# A nanobody against the DhaL domain of dihydroxyacetone kinase

A single tyrosine was the only aromatic residue in a largely helical site on the target, the DhaL domain of Citrobacter freundii dihydroxyacetone kinase. The binder was a nanobody, with three variable loops (CDR1 to CDR3) on a supporting framework.

Target sequence: ALVAGIVELVTATLSDLETHLNALDAKVGDGDTGSTFAAAAREIASLLHRQQLPLNNLATLFALIGERLTVVMGGSSGVLMSIFFTAAGQKLEQGANVVEALNTGLAQMKFYGGADEGDRTMIDALQPALTSLLAQPKNLQAAFDAAQAGAERTCLSSKANAGRASYLSSESLLGNMDPGAQRLAMVFKALAE

Starting nanobody: EVQLVESGGGVVQPGGSLRLSCAASGSIDNFIMMYWYRQAAGIERELIATIIGADITYYVDSVKGRFTISRDNSENTMYLQMNSLRAEDTGLYYCAAIEINGSDNPFYWGQGTLVTVSS

Computed backbone of the complex, before any changes:
């Protein structure tokens, strides 16, 4: 019941944002990131609704998610998320707890993807959120706050920005935020509420 | 352009073993994720194993414990060791890979090698 509720919430959040964040993709990137997450969300929600997800074993669930992301997603974000879930699932199979597994998945995603914080990707939100969860595993509000701050940092031009983040309007931040980072932040917002 | 060629398929009795190879025409260092798929008659192609880097692996439940994916970058080759083969393992086996450092991350496919498990 809990795992199914979390899967439903995350997939619904990503699906509901599809049109809004596709417009954002067109402003700042190649327009691909939103479609990839929506495809993943639809696939996973479909499996949930057909009762084909292994909800009683989190290691098996993550491995299946990784497999399905490999099959249904394209683009760099899809490959990175597939690495994330496949590695996290393997770590869960080895007996790690969820926060340890997610951080292992992130580490492998960064290693094989060649990306880190500051590169204007979903990692800019995910890394701060998971770092927060390592410190405070039950504090989803802190994880969301960290994810949101990370996503907002993707708006900033690096050289001219001493002090400038404080005067950017909410609309300017949303319009310039990396779409993958924004999606991850909104997922954590949903989880914290 | 890198080409992938599978080999090692054949006819084997139930309970037997085969080792499939997926040889690349060039370096596989940039193929971060590599895969084996299988396609039985009348069924869509299904992913059965994934390897990321050297040691991050996934297997579908029907092959877990019986099949082992591995890779040897010095030989530019990925392998699938198939043990305790069953009739339902019969099918055409494809290797595939994604090259991450390409701008479009192209997905490469082999042409397939046939495995027949028959009594």
């Amino acid at each position: 019941a809990l795992v199914a509720g979390i899967v439903e919430l995350v997939t619904a959040t990503l699906s509901d944002l599809e049109t809004h964040l596709n417009a954002l993709d067109a402003k700042v990137g190649d327009g691909d990131t939103g479609s990839t997450f929506a495809a993943a969300a639809r696939e996973i929600a479909s499996l949930l609704h057909r009762q084909q997800l292994p909800l009683n074993n989190l290691a098996t669930l993550f491995a299946l998610i990784g497999e399905r992301l490999t099959v249904v997603m394209g683009g760099s974000s899809g490959v990175l998320m597939s690495i994330f879930f496949t590695a996290a699932g393997q770590k869960l199979e080895q007996g790690a707890n969820v926060v340890e597994a997610l951080n292992t998945g992130l580490a492998q995603m960064k290693f094989y993807g060649g990306a880190d914080e500051g590169d204007r990707t979903m990692i800019d939100a995910l890394q701060p959120a998971l770092t927060s969860l390592l410190a405070q595993p039950k504090n989803l509000q802190a994880a969301f706050d960290a994810a949101q701050a990370g996503a907002e940092r993707t708006c900033l031009s690096s050289k001219a920005n001493a002090g400038r983040a404080s005067y950017l309007s909410s609309e300017s931040l949303l319009g310039n935020m990396d779409p993958g980072a924004q999606r991850l932040a909104m997922v954590f917002k949903a989880l914290a509420e | 352009e890198v080409q992938l060629v599978e080999s090692g398929g054949g006819v084997v009795q139930p309970g037997g073993s085969l080792r499939l190879s997926c040889a690349a025409s060039g370096s596989i260092d940039n193929f971060i994720m590599m895969y084996w798929y299988r396609q039985a008659a009348g069924i869509e192609r299904e992913l059965i194993a994934t390897i990321i880097g050297a040691d991050i692996t996934y297997y579908v439940d029907s092959v877990k414990g019986r099949f082992t994916i591995s890779r040897d970058n010095s030989e530019n080759t990925m392998y699938l060791q198939m043990n305790s083969l069953r009739a339902e393992d019969t099918g055409l086996y494809y290797c595939a890979a994604i090259e991450i450092n390409g701008s479009d991350n192209p997905f490469y496919w082999g042409q397939g090698t046939l495995v027949t498990v028959s009594s």

All structures and binding outcomes were computed, not measured. Residues were numbered sequentially along each chain, without an antibody numbering scheme. Each variant was made from the best design so far, called the reference, and compared with it.

## CDR2 and the edge of CDR3

The first variant changed binder glycine 53 to tyrosine and alanine 54 to phenylalanine, two CDR2 residues that had only grazed target Tyr112. In silico, the pair lowered affinity. Binder Tyr53 lay against that tyrosine, but Ile32 and Ile52 lost contact with it, and Phe54 found no steady partner. The added bulk may have displaced existing packing.

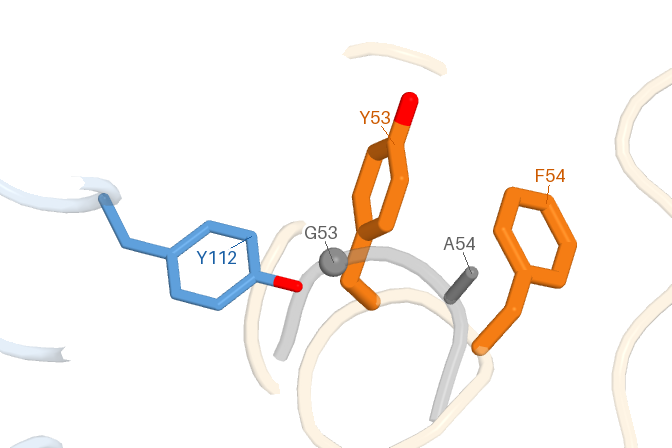
Glycine 53 to tyrosine and alanine 54 to phenylalanine near target Tyr112, with old side chains gray, new ones orange and target residues blue. Each close-up shows one of several predicted models, with close polar atoms joined by dashes; some don't hold up in repeat predictions, and the text doesn't count them.

In CDR3, isoleucine 98, which had brushed target Val79, was changed to leucine. The computed outcome was flat for binding, and the reference stayed. Binder Leu98 and Met33 reached target Thr70 while Met33 left target Ile83, perhaps an even exchange.

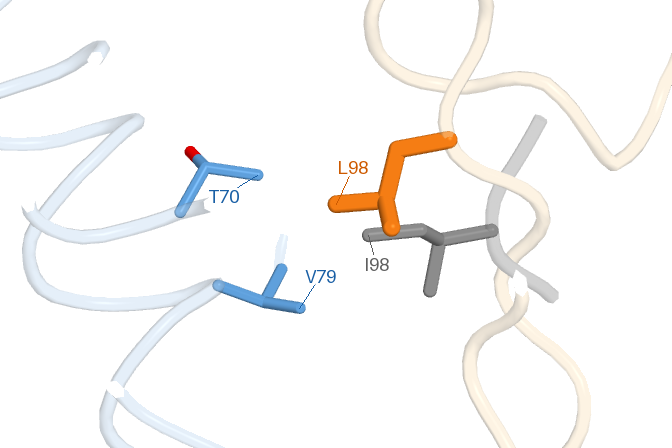
Isoleucine 98 to leucine, with target Thr70 and Val79.

Binder glycine 53, at the fringe of target Tyr112, was next changed to isoleucine. Predicted engagement was greatly reduced, and the complex could not be modelled reliably. The loop may need glycine's small size or backbone freedom.

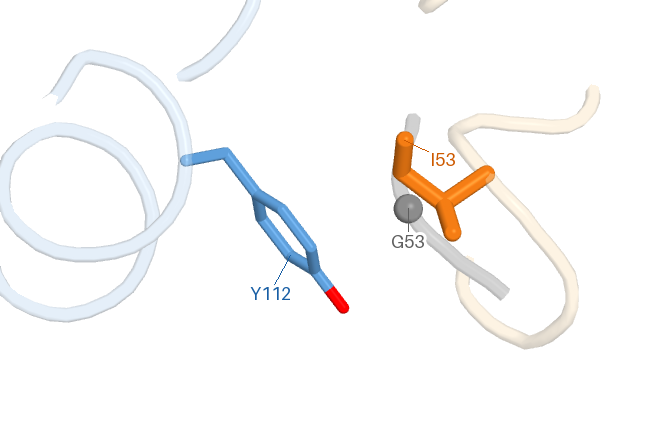
Glycine 53 to isoleucine, with target Tyr112.

Threonine 57 of CDR2, in marginal contact with target Gln90, was changed to isoleucine. With this change in place, modelled binding was stronger, and the variant became the reference. Ile57 still scarcely met the target, although binder Asp55 gained a hydrogen bond to target Tyr112. Any benefit was probably indirect, since the contacts of Ile57 did not explain it.

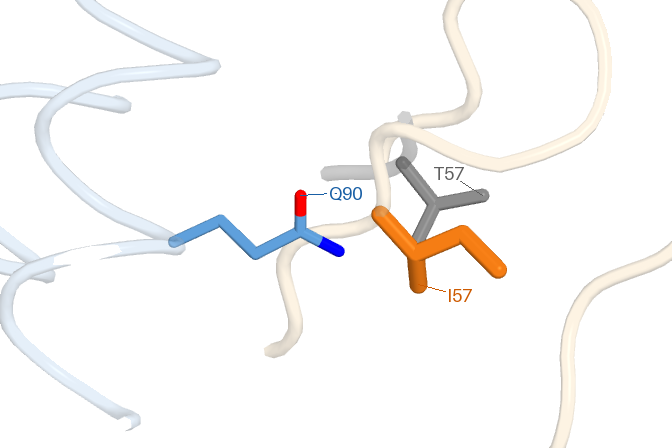
Threonine 57 to isoleucine, with target Gln90.

## The target patches at Ala63 and Val79

One variant combined binder tyrosine 58 to histidine with phenylalanine 107 to tyrosine. The first had rested on target Thr60 and Ala63, the second on target Val71. The nanobody was expected to bind about as strongly, and neither change was kept. His58 retained both partners, added target Ala59 and hydrogen-bonded to Thr60, while Tyr107 made only glancing contacts. Gains and losses may have cancelled.

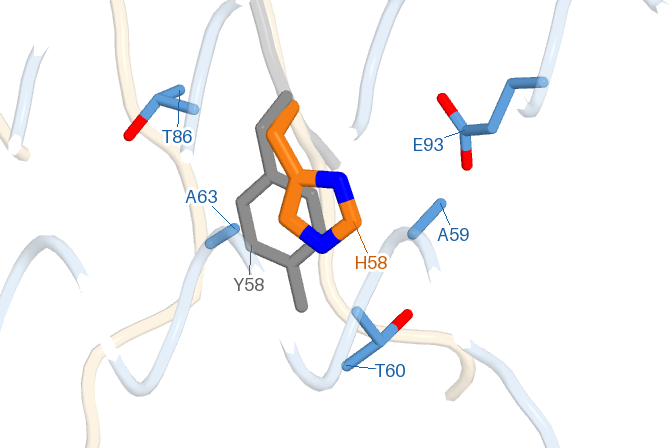
Tyrosine 58 to histidine, with target Ala59, Thr60 and Ala63.

Asparagine 105 of CDR3, which had hydrogen-bonded to the backbone of target Gly75 and touched Val79, was changed to phenylalanine. The variant was predicted to be about as able to bind and was set aside. The ring covered target Gly75, Ser76 and Val79, possibly compensating for the lost bond.

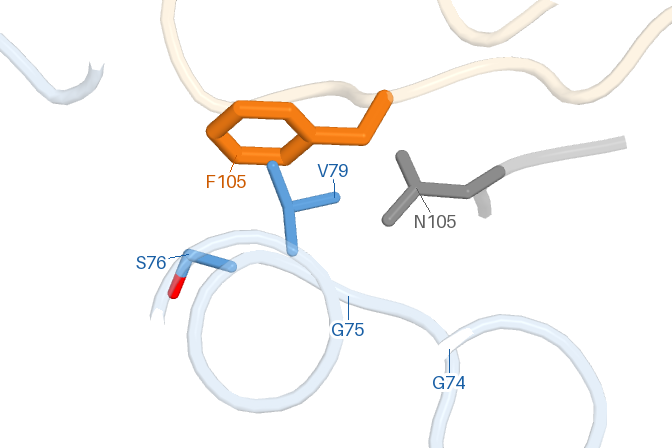
Asparagine 105 to phenylalanine, with target Gly75, Ser76 and Val79.

## The target rim at Gln90 and Tyr112

Binder isoleucine 57, just within reach of target Gln90, was changed to histidine. In silico, affinity was essentially unaltered, so isoleucine stayed. His57 formed a backbone hydrogen bond to Gln90, perhaps offset by binder Tyr35 and Tyr37 losing their packing against target Glu67.

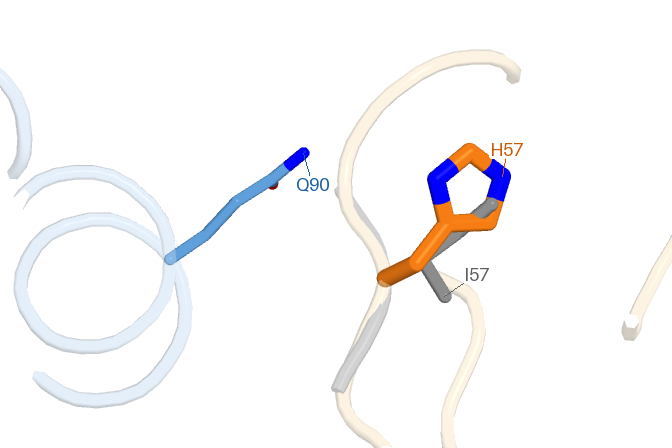
Isoleucine 57 to histidine, with target Gln90.

Isoleucine 57 to histidine was then paired with isoleucine 32 to arginine in CDR1. The old side chains had skimmed target Gln90 and Tyr112, respectively. The computed outcome was negative for binding, even though Arg32 hydrogen-bonded to the Tyr112 backbone. Because His57 alone had been neutral, arginine was the likelier cause, perhaps through the cost of partly burying a charge.

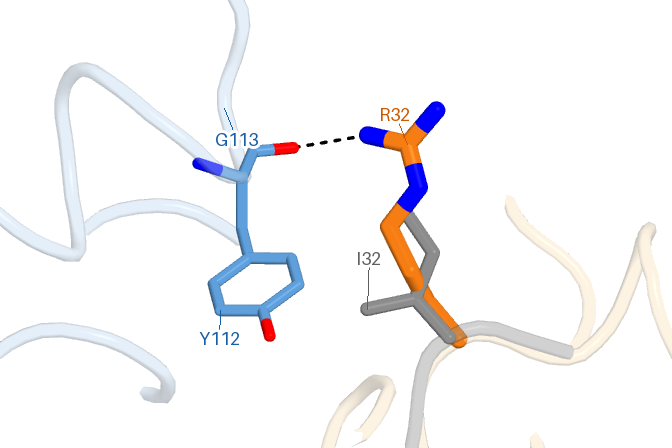
Isoleucine 32 to arginine, with target Tyr112 and Gly113.

Another variant changed binder isoleucine 32 to glutamate, isoleucine 57 to tyrosine and serine 103 to threonine. The isoleucines had the same faint contacts, and the serine had no stable partner. Predicted engagement was reduced. Glu32 lay against target Tyr112, the other new residues touched little, and binder Met33 and Tyr35 lost packing. A charge at position 32 may again have been costly, but it was not tested alone.

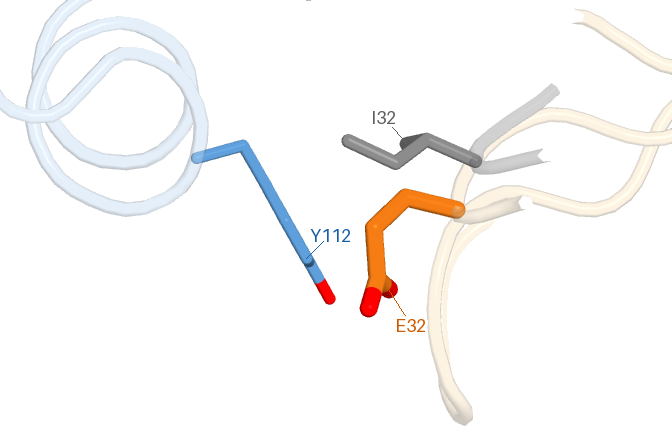
Isoleucine 32 to glutamate, with target Tyr112.

## The central target helix and its flanks

Binder isoleucine 52 to phenylalanine was combined with isoleucine 56 to threonine. Ile52 had sat on target Ile83 and Thr86, and Ile56 on target Thr86, Ala87, Gln108 and Tyr112. The nanobody was expected to bind far less strongly. Phe52 spread onto Ala87, Gln108 and Tyr112, Thr56 met only target Gln90, and binder Asp55 lost its hydrogen bonds. Crowding by the ring, the loss of nonpolar surface at position 56, or both could have been responsible.

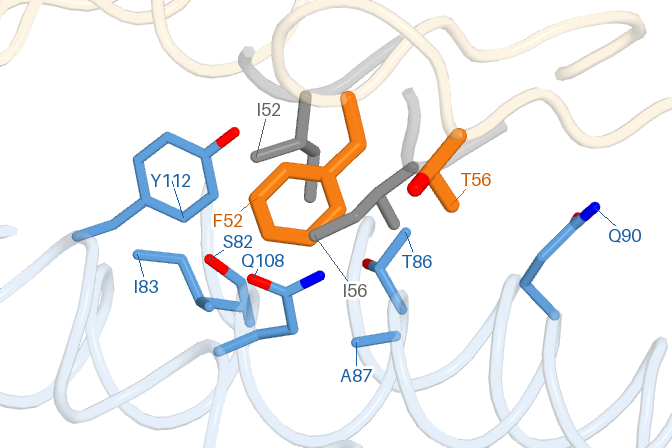
Isoleucine 52 to phenylalanine and isoleucine 56 to threonine, with target Ile83, Thr86, Ala87, Gln90, Gln108 and Tyr112.

Next came binder aspartate 55 to lysine, serine 103 to glutamine and asparagine 105 to histidine. Asp55 had hydrogen-bonded to target Gln90 and Tyr112, Ser103 had lacked a steady partner, and Asn105 had met target Gly75 and Val79. Predicted binding was comparable, and the reference stood. Lys55 preserved the bond to Gln90, probably because it came from the backbone. Gln103 grazed Gly75, and His105 lay on Gly75 and Val79 while bonding to the backbone of target Ser76.

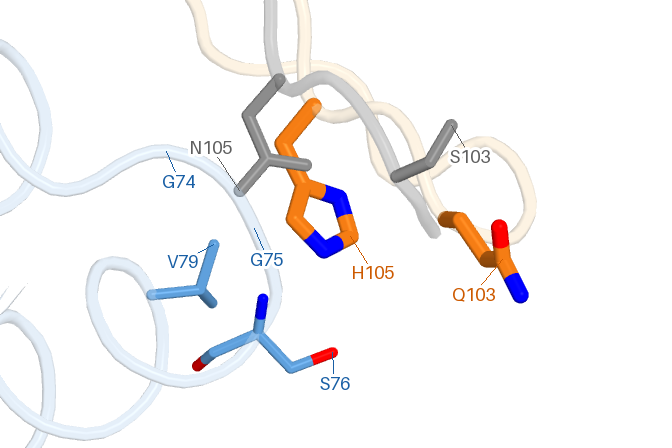
Asparagine 105 to histidine and serine 103 to glutamine, with target Gly75, Ser76 and Val79.

Binder isoleucine 52, seated on target Ile83 and Thr86, was then changed to glutamine alone. In silico, affinity fell sharply. Gln52 kept both neighbours and added a hydrogen bond to the Ile83 backbone. That bond probably could not repay the cost of moving an amide out of water onto a largely nonpolar patch.

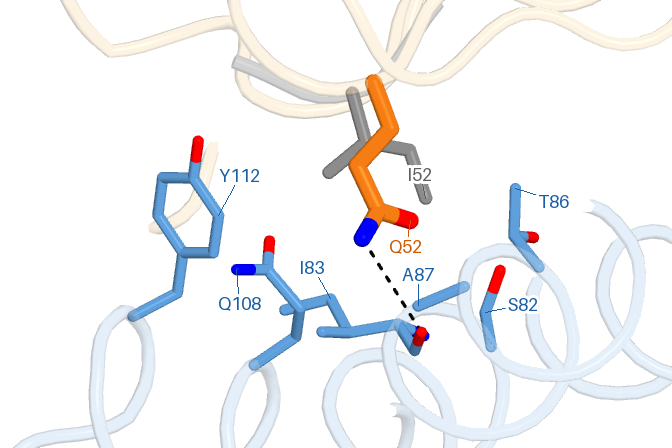
Isoleucine 52 to glutamine, with target Ile83, Thr86 and their neighbours.

## Across the target face from Thr60 to Val79

A further variant changed binder tyrosine 58 to phenylalanine, isoleucine 100 to leucine and serine 103 to aspartate. Tyr58 had covered target Thr60 and Ala63, Ile100 had touched target Val79, and Ser103 had made no lasting contact. The computed outcome was positive for binding, and all three changes entered the reference. Phe58 held the same partners, Leu100 added target Ser76, Asp103 brushed target Gly75, and binder Ile98 settled onto Val79. Better nonpolar packing was a plausible reason, although no single change could be credited.

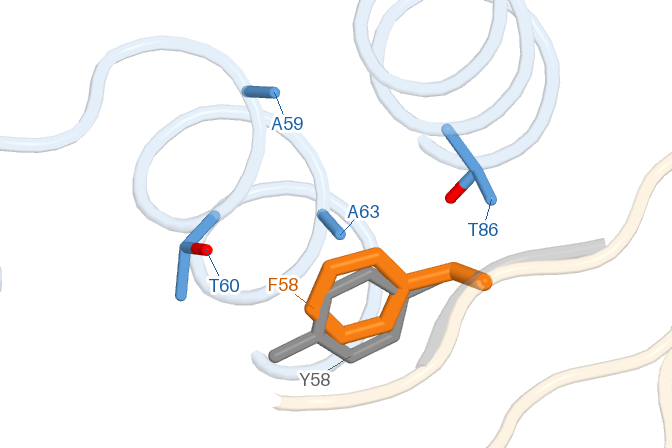
Tyrosine 58 to phenylalanine, with target Ala59, Thr60, Ala63 and Thr86.

Binder methionine 33 to isoleucine was paired with asparagine 105 to lysine. Met33 had spanned target Thr70, Val79 and Ser82, while Asn105 had engaged target Gly75 and Val79. With both changes in place, modelled binding was stronger, and this variant became the reference. Ile33 kept only Val79, Lys105 had no steady contact, and binder Leu100 reached target Leu80. Binder Asp61 also no longer lay close to target Glu93, which may have eased repulsion. The two changes' contributions could not be separated.

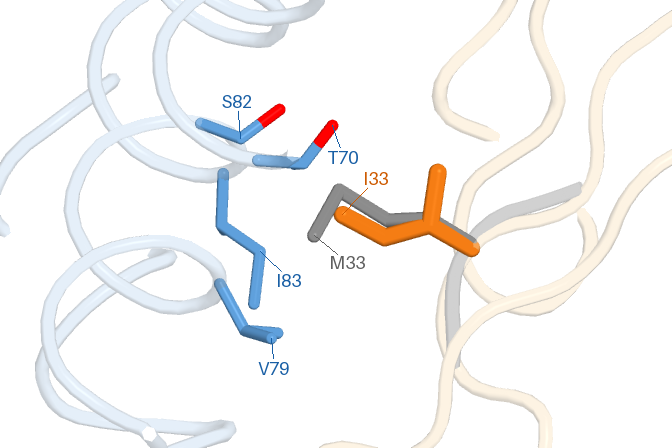
Methionine 33 to isoleucine, with target Thr70, Val79, Ser82 and Ile83.

In CDR2, glycine 53 to valine, isoleucine 56 to methionine and phenylalanine 58 to valine were made together. Gly53 had bordered target Tyr112, Ile56 had covered target Thr86, Ala87 and Gln108, and Phe58 had lain on target Thr60 and Ala63. The nanobody was expected to bind much less strongly. Its pose shifted, with Val53 on Tyr112, Met56 off Thr86 and Val58 on target Glu67, and binder Ile32 and Ile33 lost their packing. The result again fitted a need for glycine at position 53, though the other changes may have contributed.

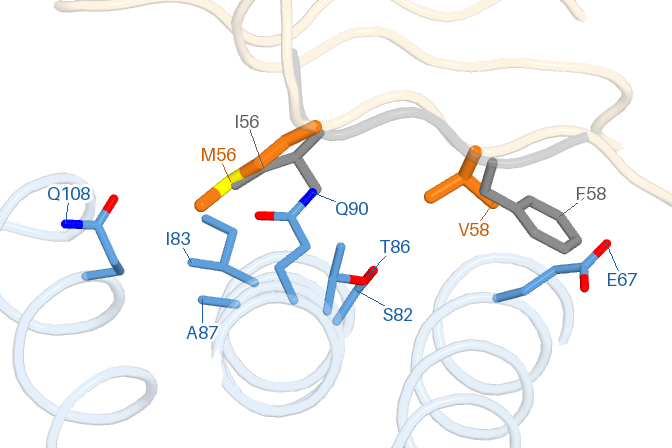
Isoleucine 56 to methionine and phenylalanine 58 to valine, with the old binder laid onto the new pose near target Glu67, Thr86, Ala87 and Gln108.

Binder aspartate 103, lightly touching target Gly75, was changed back to serine. The variant was predicted to be about as able to bind, so aspartate stayed. Ser103 made no steady contact, while binder Leu100 and Asn101 gained hydrogen bonds to target Ser76. Aspartate had therefore probably contributed little to the earlier gain.

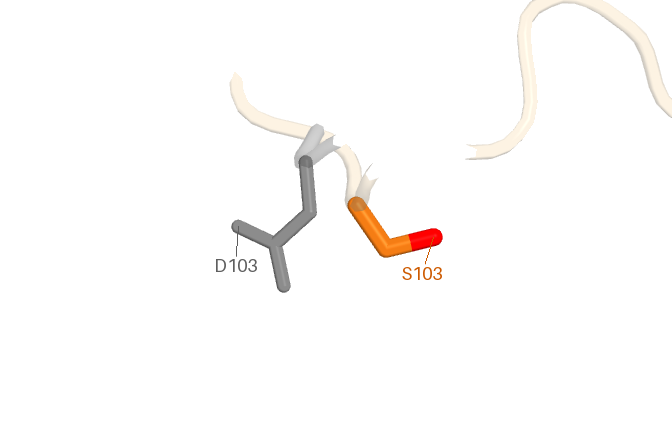
Aspartate 103 to serine, with no target residue near enough to be drawn.

## The whole interface

The best design was the reference that emerged from methionine 33 to isoleucine and asparagine 105 to lysine. It also carried Ile57, Phe58, Leu100 and Asp103. Its interface was modelled with confidence, and its predicted binding was far better than that of the starting nanobody.

Final nanobody: EVQLVESGGGVVQPGGSLRLSCAASGSIDNFIIMYWYRQAAGIERELIATIIGADIIFYVDSVKGRFTISRDNSENTMYLQMNSLRAEDTGLYYCAAIELNGDDKPFYWGQGTLVTVSS

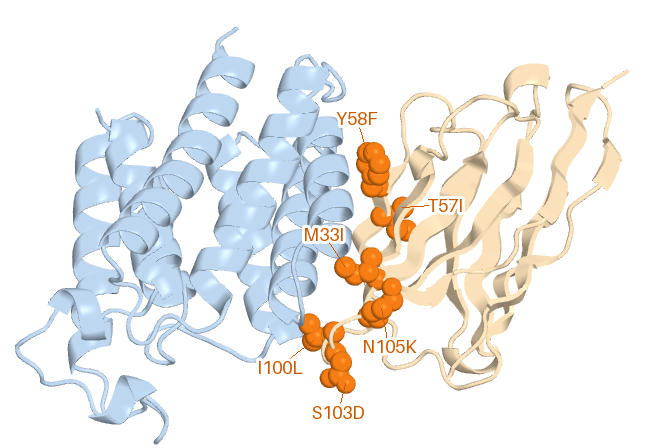
The final complex, with the target pale blue, the binder pale orange and side chains that differ from the start as orange spheres.

The predictions favored a binder that laid medium-sized aliphatic side chains along the target helix from Val79 to Ala87. Binder Ile52 and Ile56 covered the stretch from Ile83 to Ala87, while binder Ile33, Ile98 and Leu100 gathered around Val79. An aromatic ring at binder position 58 suited target Thr60 and Ala63, and isoleucine was preferred to threonine at position 57. Polar contacts surrounded this core: binder Tyr35, Tyr37, Asp61 and the Asp55 backbone hydrogen-bonded to target Thr70, Glu67, Asn57 and Gln90, respectively, and binder Lys64 formed a salt bridge with target Glu93.

Binder positions 55, 103 and 105 appeared tolerant of change. The predictions favored keeping Gly53 and avoiding a polar side chain at position 52. Less certainly, because those changes came in combinations, they also argued against a charge at 32, a large ring at 52 and replacement of Ile56.